# Substitutions in an antibody Fv modelled against a sulfur carrier protein

The target is the molybdopterin synthase sulfur carrier subunit from Gammaproteobacteria.

Target sequence: MALVCFNASLEKHAGCANLTVAAQNYRALLEELTQRLPQLTQEVLTPLALVIDGEIVQEPFLADFSADAELHFIEKIAAG

Starting Fv, with VH and VL each numbered sequentially: VH: EVQLVQSGAEVKKPGSSVKVSCKASGGTLFKYIVSWVRQAPGQGLEWMGVIRLLVGEINYAQKFQGRVTITADESTSTAYMELSSLRSEDTAVYYCARSEKGSRKYTMSYWGQGTLVTVSS VL: NFMLTQPHSVSESPGKTVTISCTRSSGSISSRYLQWYQQRPGSAPTTVIYEGDKRPSGVPDRFSGSIDSSSNSASLTISGLKTEDEADYYCQSYDLSSRTYVFGGGTKLTVL

Predicted complex (target, then binder):
Amino acid sequence: MALVCFNASLEKHAGCANLTVAAQNYRALLEELTQRLPQLTQEVLTPLALVIDGEIVQEPFLADFSADAELHFIEKIAAG
Amino acid sequence: EVQLVQSGAEVKKPGSSVKVSCKASGGTLFKYIVSWVRQAPGQGLEWMGVIRLLVGEINYAQKFQGRVTITADESTSTAYMELSSLRSEDTAVYYCARSEKGSRKYTMSYWGQGTLVTVSS
Amino acid sequence: NFMLTQPHSVSESPGKTVTISCTRSSGSISSRYLQWYQQRPGSAPTTVIYEGDKRPSGVPDRFSGSIDSSSNSASLTISGLKTEDEADYYCQSYDLSSRTYVFGGGTKLTVL
């Protein structure tokens, strides 16, 4: 199962530092996280950049990942 | 090609601390994974900890938890490792190592030259 | 957490083939996280195999890697052995649960 790692800000919503997930794509990931962690909403997650195994994903809704992936959500770079 | 240049050799007394630097040149540490690995004389490689600069995450080997602090300065592309409460057993060459992007992200692809830290009274 | 066990030393004659093993103590070994490093005396390690069986640019094809799931081990194979292959060899893997790295104990290869 893939591993979602939460930063300090997201940990407050999630109630845990990390969570294993059965999801293998971004759409399924959002559904699984919000169902299992009710205080972690899509409104909190979708503004963030998805990181799969240390790579920022340009188009999250097209993204697949393996069952061994490590996933992070980070703030998008605002400057630019 | 990126090169990792570490700070010079140090001689320390037991109970003190050491801080080793690792500066990237010809490249950057941003978005990469930097590990610290040590090697005592005649011994094998021992992983100490990692900083994942893109996500700001740090993990330490359990053996060093509470004694090691890994930091980085992204503006200067420099990583640091500080080891406190030094003992004679901490005498070793300390290496920093950086990943590459993509499929090689779990590989320590670039290594610094090493920094000898000698702990003696 | 798991350990990676390597033989302490191996030796072989020039031109022959040597295999260095790396056995994982618990959990399934995975090529995705499995690396091999060569370290010559006085030098920093260099990568000879990544992701179980892949060679970085500049590493000769006489270096190869494999995974044997039945014995929960990885192997580094060096064919056409040369005297410059005399070095220490380390396997390295990754513990997904703790998000930490693990080195094998290292193997001294002597080319006689």
């Amino acid at each position: 199962m893939a591993l979602v790692c939460f930063n300090a800000s997201l940990e407050k919503h999630a109630g845990c530092a990390n969570l294993t997930v059965a999801a293998q794509n971004y759409r399924a990931l959002l559904e699984e996280l919000t169902q299992r962690l009710p205080q972690l909403t899509q409104e909190v997650l979708t503004p963030l950049a998805l990181v799969i195994d240390g790579e920022i994903v340009q188009e999250p809704f097209l993204a697949d990942f393996s069952a061994d992936a490590e996933l992070h959500f980070i703030e998008k770079i605002a400057a630019g | 090609e990126v090169q990792l240049v570490q700070s010079g050799a140090e001689v320390k007394k037991p109970g003190s601390s050491v801080k080793v630097s690792c500066k990237a040149s010809g490249g950057t540490l941003f978005k990469y994974i930097v590990s610290w690995v040590r090697q005592a004389p005649g011994q094998g490689l021992e992983w100490m900890g990692v900083i994942r600069l893109l996500v700001g995450e740090i993990n330490y080997a359990q053996k060093f938890q509470g004694r090691v602090t890994i930091t980085a300065d992204e503006s200067t592309s420099t990583a640091y490792m500080e080891l406190s409460s030094l003992r004679s057993e901490d005498t070793a060459v300390y290496y920093c190592a950086r990943s590459e992007k993509g499929s090689r992200k779990y590989t320590m692809s670039y290594w610094g030259q090493g920094t000898l830290v000698t702990v003696s009274s | 957490n798991f350990m990676l066990t390597q033989p302490h030393s191996v030796s072989e004659s020039p031109g022959k083939t040597v295999t260095i093993s790396c056995t994982r103590s618990s959990g399934s070994i995975s090529s995705r996280y499995l690396q091999w490093y060569q370290q010559r005396p006085g030098s920093a390690p260099t990568t000879v195999i990544y992701e179980g069986d892949k060679r970085p640019s500049g590493v000769p094809d006489r270096f190869s890697g494999s995974i044997d799931s039945s014995s929960n081990s990885a192997s580094l194979t060096i064919s056409g052995l040369k005297t410059e292959d005399e070095a220490d060899y380390y396997c390295q893997s990754y513990d997904l649960s703790s998000r930490t790295y693990v080195f094998g104990g290292g193997t001294k290869l002597t080319v006689l």

All structures and binding outcomes here are computed predictions, not measurements.

## Step 1

VH p.Leu54Ile + VL p.Pro56Leu is predicted to impair binding relative to the starting design, which remains the incumbent. VH Leu54, in CDR-H2, rests against target Val51, Ile56 and Ile74, while VL Pro56, in CDR-L2, makes no lasting contact. Isoleucine branches closer to the backbone and may fit this hydrophobic patch less well, but the variant cannot be placed reliably, and either substitution could be responsible.

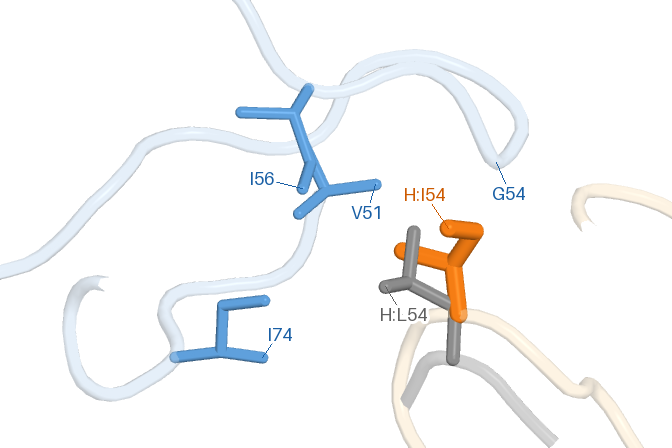
VH p.Leu54Ile beside target Val51, Ile56 and Ile74, with the old side chain gray, the new one orange and target residues blue. In every panel, a dashed line is a polar contact in that particular model; the text follows the consensus of the predictions, so the two can differ.

## Step 2

VH p.Lys105Arg, in CDR-H3, is predicted to be beneficial and is carried forward. Lysine simply lies against target Asp53. Arginine adds a hydrogen bond to that residue's backbone and salt bridges to target Asp53 and Glu70, probably because its broad guanidinium group can span both acids. Nearby, VH Tyr106 engages target Glu70, and VL Arg32 pairs with target Asp68.

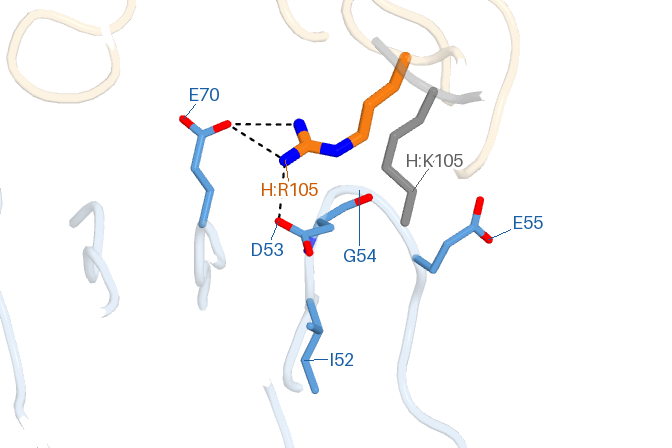
VH p.Lys105Arg with target Asp53, Gly54 and Glu70.

## Step 3

VH p.Tyr106Asn + VL p.Arg99Ile is predicted to be strongly deleterious and is dropped. In the incumbent, VH Tyr106 hydrogen-bonds to target Glu70, and VL Arg99, in CDR-L3, lies along target Leu3 and Cys5. The shorter replacements may fail to reach these partners, though no dependable complex emerges to confirm this.

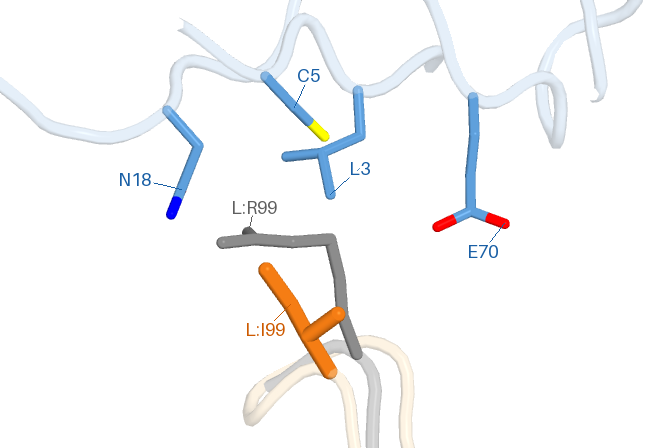
VL p.Arg99Ile, overlaid on the incumbent's pose, near target Leu3, Cys5 and Glu70.

## Step 4

VH p.Arg105Tyr + VH p.Ser109Ala outperforms the incumbent in silico and replaces it. VH Tyr105 gives up arginine's salt bridges and settles against target Asp53 and Gly54, where glycine's lack of a side chain may leave room for a ring. VH Arg52 now pairs with target Glu70, perhaps compensating, although VH Glu57 also comes near that acid. VH residue 109 has no stable contact before or after, but an indirect contribution remains possible.

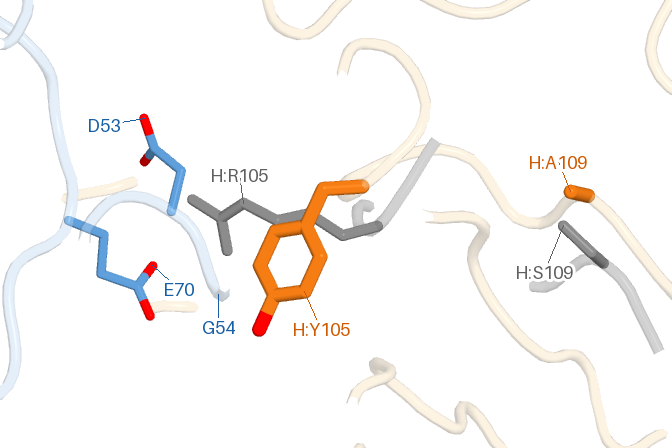
VH p.Arg105Tyr + VH p.Ser109Ala with target Asp53, Gly54 and Glu70.

## Step 5

The variant VH p.Val55Phe + VL p.Arg99Asn is predicted to bind much more weakly, so the incumbent stays. VH Val55 nestles against target His72 and Ile74, and VL Arg99 covers target Leu3, Cys5 and Glu70. Phenylalanine may crowd the former site while asparagine underfills the latter, but the variant's placement is too uncertain to tell.

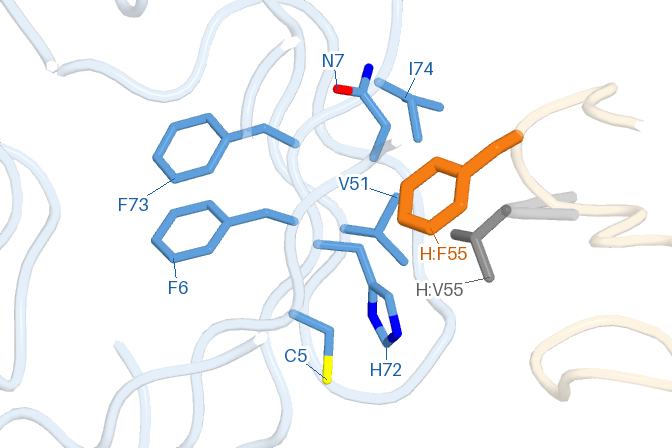
VH p.Val55Phe among target Val51, His72 and Ile74.

## Step 6

VH p.Arg52Ile + VH p.Glu57Asp, both in CDR-H2, underperforms badly in silico and is discarded. VH Ile52 only grazes target Glu70, where arginine forms a salt bridge. VH Asp57 stays near that acid but lacks glutamate's hydrogen bond to target His72, and VH Leu54 slips off target Ile74. Plausibly, losing the positive charge leaves the neighbouring acids repelling each other.

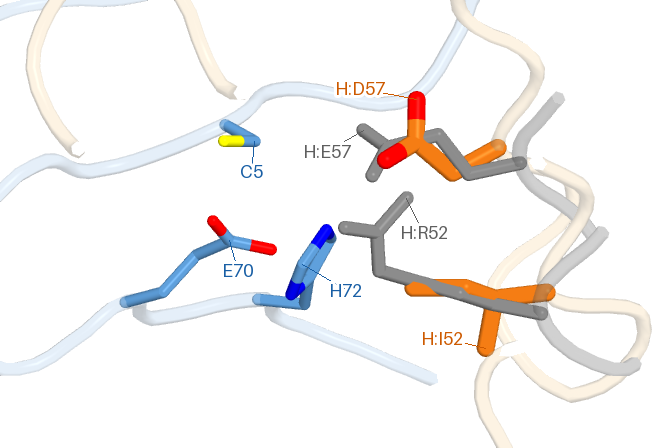
VH p.Arg52Ile + VH p.Glu57Asp near target Cys5, Glu70 and His72.

## Step 7

VH p.Tyr105His + VL p.Tyr33Ala is predicted to be deleterious and is not kept. The smaller histidine ring still touches target Asp53 but leaves Gly54. In CDR-L1, alanine cannot reproduce the hydrogen bond from VL Tyr33 to the backbone of target Asp68. Either loss could matter, and gains elsewhere apparently do not compensate.

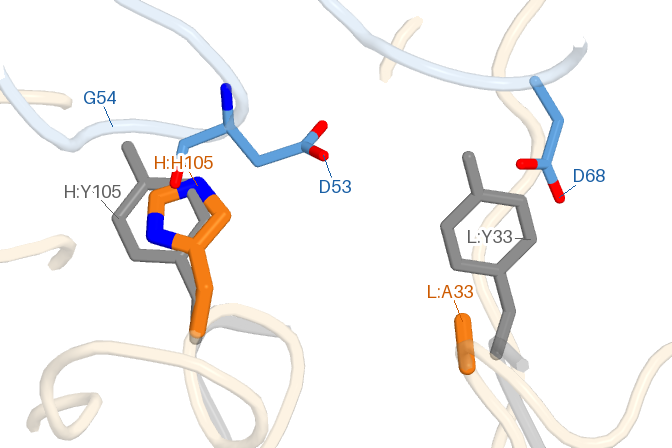
VH p.Tyr105His + VL p.Tyr33Ala with target Asp53, Gly54 and Asp68.

## Step 8

Combining VH p.Tyr106His + VL p.Arg99Tyr is predicted to impair binding severely, leaving the incumbent in place. The substitutions remove a tyrosine that hydrogen-bonds to target Asp53 and a flexible cation beside target Leu3, Cys5 and Glu70. The new rings may be poor stand-ins, but without a trustworthy structure their contacts are unknown.

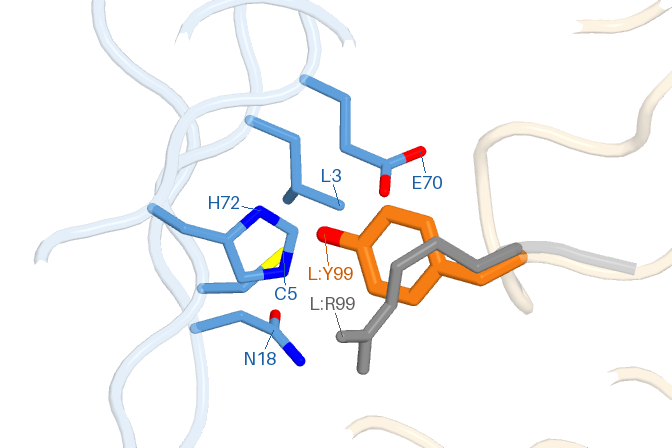
VL p.Arg99Tyr, superimposed on the incumbent's pose, beside target Leu3, Cys5 and Glu70.

## Step 9

VH p.Glu57His + VL p.Ser30His underperforms in silico and is set aside. VH His57 retains the hydrogen bond to target His72, touches target Cys5 and removes a negative charge near target Glu70. VL residue 30, in CDR-L1, only brushes target Asp68 in either form. These seemingly harmless changes do not explain the result.

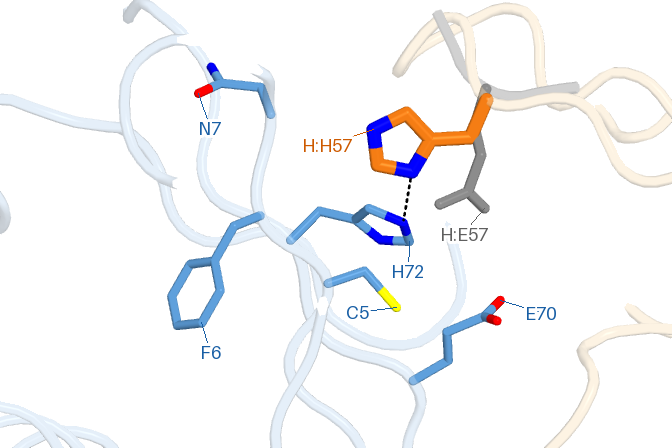
VH p.Glu57His with target Cys5, Glu70 and His72.

## Step 10

With VH p.Arg52Glu + VL p.Arg32Tyr, the Fv is predicted to bind far more weakly, and the incumbent stands. VH Arg52 pairs with target Glu70, while VL Arg32 bridges target Asp53 and Asp68 and hydrogen-bonds to target Ser66. No convincing binding geometry emerges, but reversing one charge and removing another probably suits this acidic surface poorly.

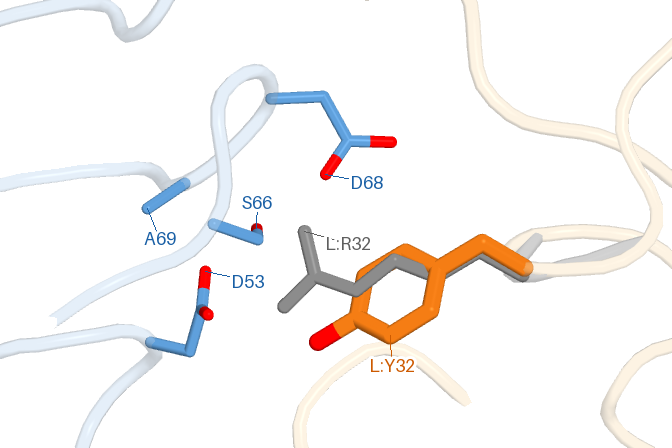
VL p.Arg32Tyr, placed on the incumbent's pose, near target Asp53, Ser66 and Asp68.

## Step 11

VL p.Tyr94Ile, in CDR-L3, is predicted to be highly deleterious and is rejected. Tyrosine hydrogen-bonds to target Glu70, whereas isoleucine has no hydroxyl and finds no lasting contact. The Fv shifts, breaking hydrogen bonds from VH Glu57 to target His72 and from VH Tyr106 to target Asp53. This lone substitution suggests that VL Tyr94 helps position both chains.

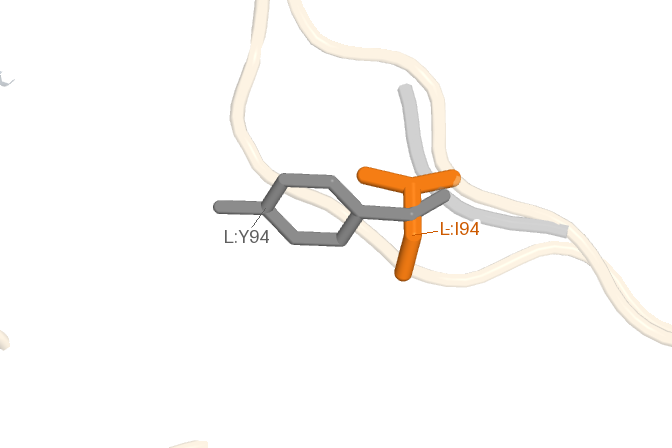
VL p.Tyr94Ile, with the incumbent overlaid on the new pose and no target residue near enough to draw.

## Step 12

VH p.Leu54Ile + VH p.Tyr105Met underperforms by a wide margin in silico and is dropped. VH Ile54 keeps contact with target Ile56 but trades target Ile74 for Gly54, while VH Met105 touches only target Asp53. Poorer hydrophobic packing and loss of the flat ring could both contribute.

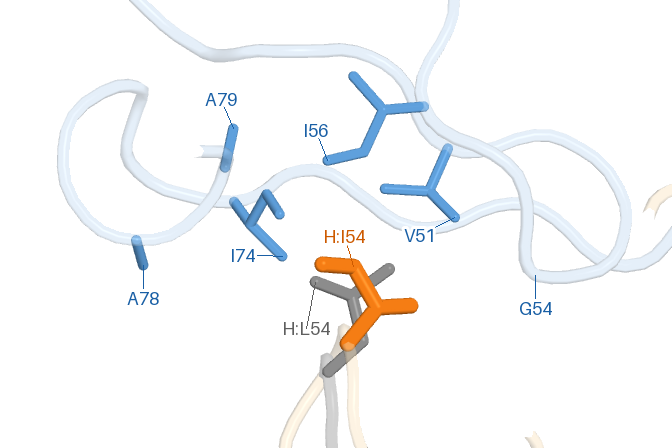
VH p.Leu54Ile among target Val51, Gly54, Ile56 and Ile74.

## Step 13

On its own, VH p.Tyr105Met is predicted to impair binding and is not adopted. Methionine reaches both target Asp53 and Gly54 here, though VL Arg32 loses its hydrogen bond to the backbone of target Asp68. A rigid ring may cover this surface better than a flexible chain. The larger setback in step 12 points to an additional cost from VH Ile54.

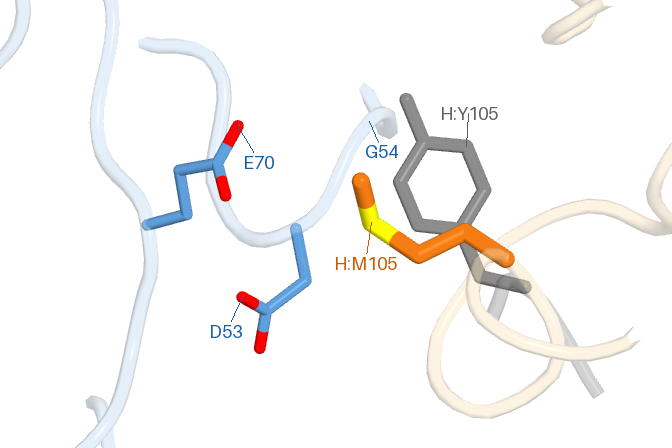
VH p.Tyr105Met beside target Asp53, Gly54 and Glu70.

## Step 14

VH p.Glu57Asp + VL p.Ser30Asn is predicted to improve binding, giving a new incumbent. The shorter VH Asp57 keeps the hydrogen bond to target His72 without crowding target Glu70, and VL Arg99 now bonds to both. VL Asn30 turns a glancing contact with target Asp68 into a hydrogen bond. Neither substitution can be credited alone, but the contrast with step 6 suggests that losing VH Arg52 is the main problem there.

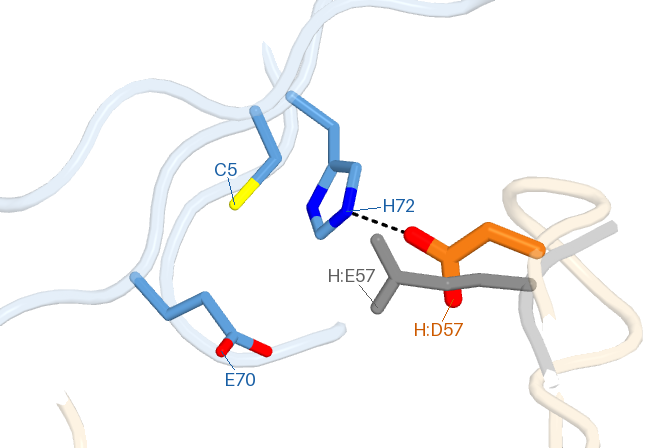
VH p.Glu57Asp with target Cys5, Glu70 and His72.

## Step 15

VH p.Tyr105Arg + VL p.Pro56Ala is predicted to be strongly deleterious, so the incumbent holds. VH Arg105 forms a salt bridge to target Glu70, but VH Arg52 loses its own, and VH Tyr106 switches from target Asp53 to Glu70. Although favored over lysine in step 2, arginine may compete with its neighbours here. VL residue 56 still lacks a stable contact, and its effect is not isolated.

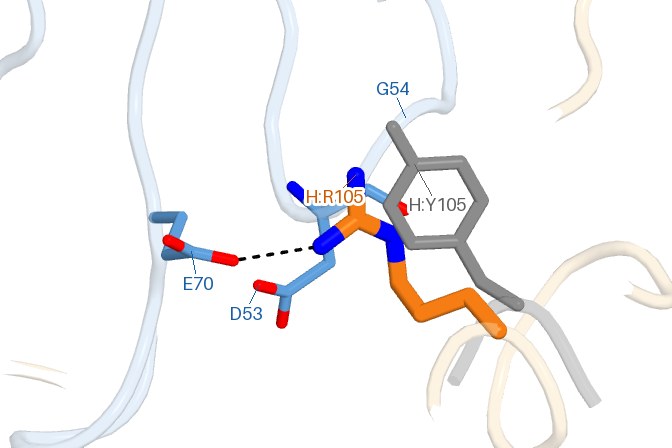
VH p.Tyr105Arg near target Asp53, Gly54 and Glu70.

## Step 16

The variant VH p.Tyr105Arg + VH p.Tyr106His is predicted to bind much more weakly and is discarded. VH Arg105 gains a salt bridge to target Asp53 but leaves Gly54, and VH His106 loses tyrosine's hold on target Asp53. The links from VH Arg52 to target Glu70 and VL Asn30 to target Asp68 also disappear. The new charge pair apparently cannot offset the disrupted network.

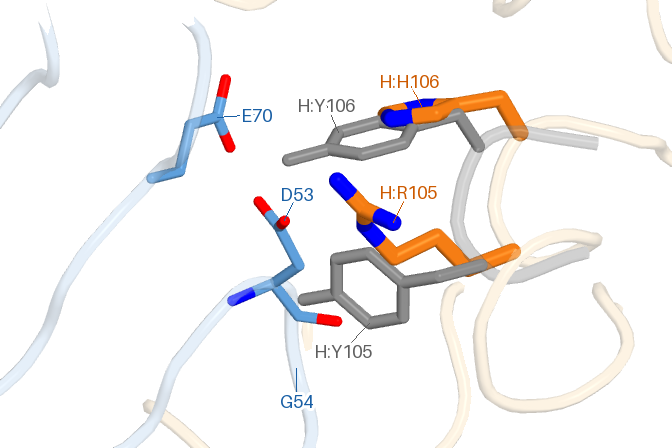
VH p.Tyr105Arg + VH p.Tyr106His with target Asp53, Gly54 and Glu70.

## Step 17

VH p.Val55Thr + VL p.Arg32Lys is predicted to be neutral, and the incumbent is retained. VL Lys32 preserves the salt bridges to target Asp53 and Asp68, suggesting that positive charge is the main requirement there. VH Thr55, shaped like valine but more polar, keeps contact with target His72 and releases Val51 and Ile74. Both substitutions may be tolerated, or their effects may cancel.

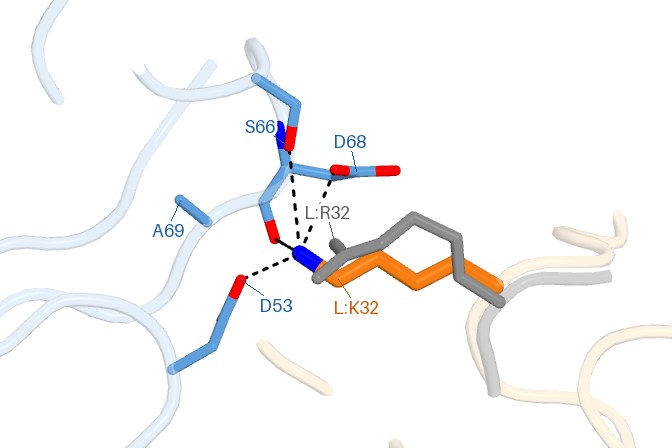
VL p.Arg32Lys beside target Asp53, Ser66 and Asp68.

## The resulting design and what the target wants

The best design comes from step 14 and is predicted to bind far more tightly than the start. It carries VH p.Glu57Asp + VH p.Lys105Tyr + VH p.Ser109Ala + VL p.Ser30Asn.

Final Fv: VH: EVQLVQSGAEVKKPGSSVKVSCKASGGTLFKYIVSWVRQAPGQGLEWMGVIRLLVGDINYAQKFQGRVTITADESTSTAYMELSSLRSEDTAVYYCARSEKGSRYYTMAYWGQGTLVTVSS VL: NFMLTQPHSVSESPGKTVTISCTRSSGSINSRYLQWYQQRPGSAPTTVIYEGDKRPSGVPDRFSGSIDSSSNSASLTISGLKTEDEADYYCQSYDLSSRTYVFGGGTKLTVL

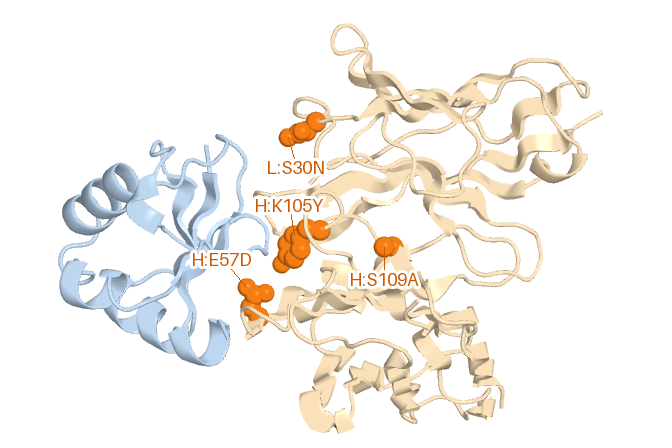
The final complex, with the target pale blue, the Fv pale orange and side chains that differ from the start as orange spheres.

The predictions favor well-placed cations and hydrogen-bond donors around the target's acidic Asp53, Asp68 and Glu70. VH Arg52, VL Arg99 and VL Arg32 supply the charge, with lysine a plausible alternative at VL 32. VH Tyr106, VL Tyr33, VL Asn30 and VL Tyr94 supply hydrogen bonds, though only the last is tested alone.

They also favor tyrosine at VH 105 over target Asp53 and Gly54, leucine at VH 54 on target Val51, Ile56 and Ile74, and a small branched residue at VH 55. At VH 57, a short aspartate reaches target His72 and fares well alongside VH Arg52 and VL Asn30.

The modelled outcomes argue against stripping the positive charges, replacing the interface tyrosines, or putting isoleucine at VH 54 or bulk at VH 55, although much of this evidence comes from paired substitutions. Even on this acidic surface, they discourage adding an arginine where it displaces a well-seated ring and unsettles neighbouring bonds.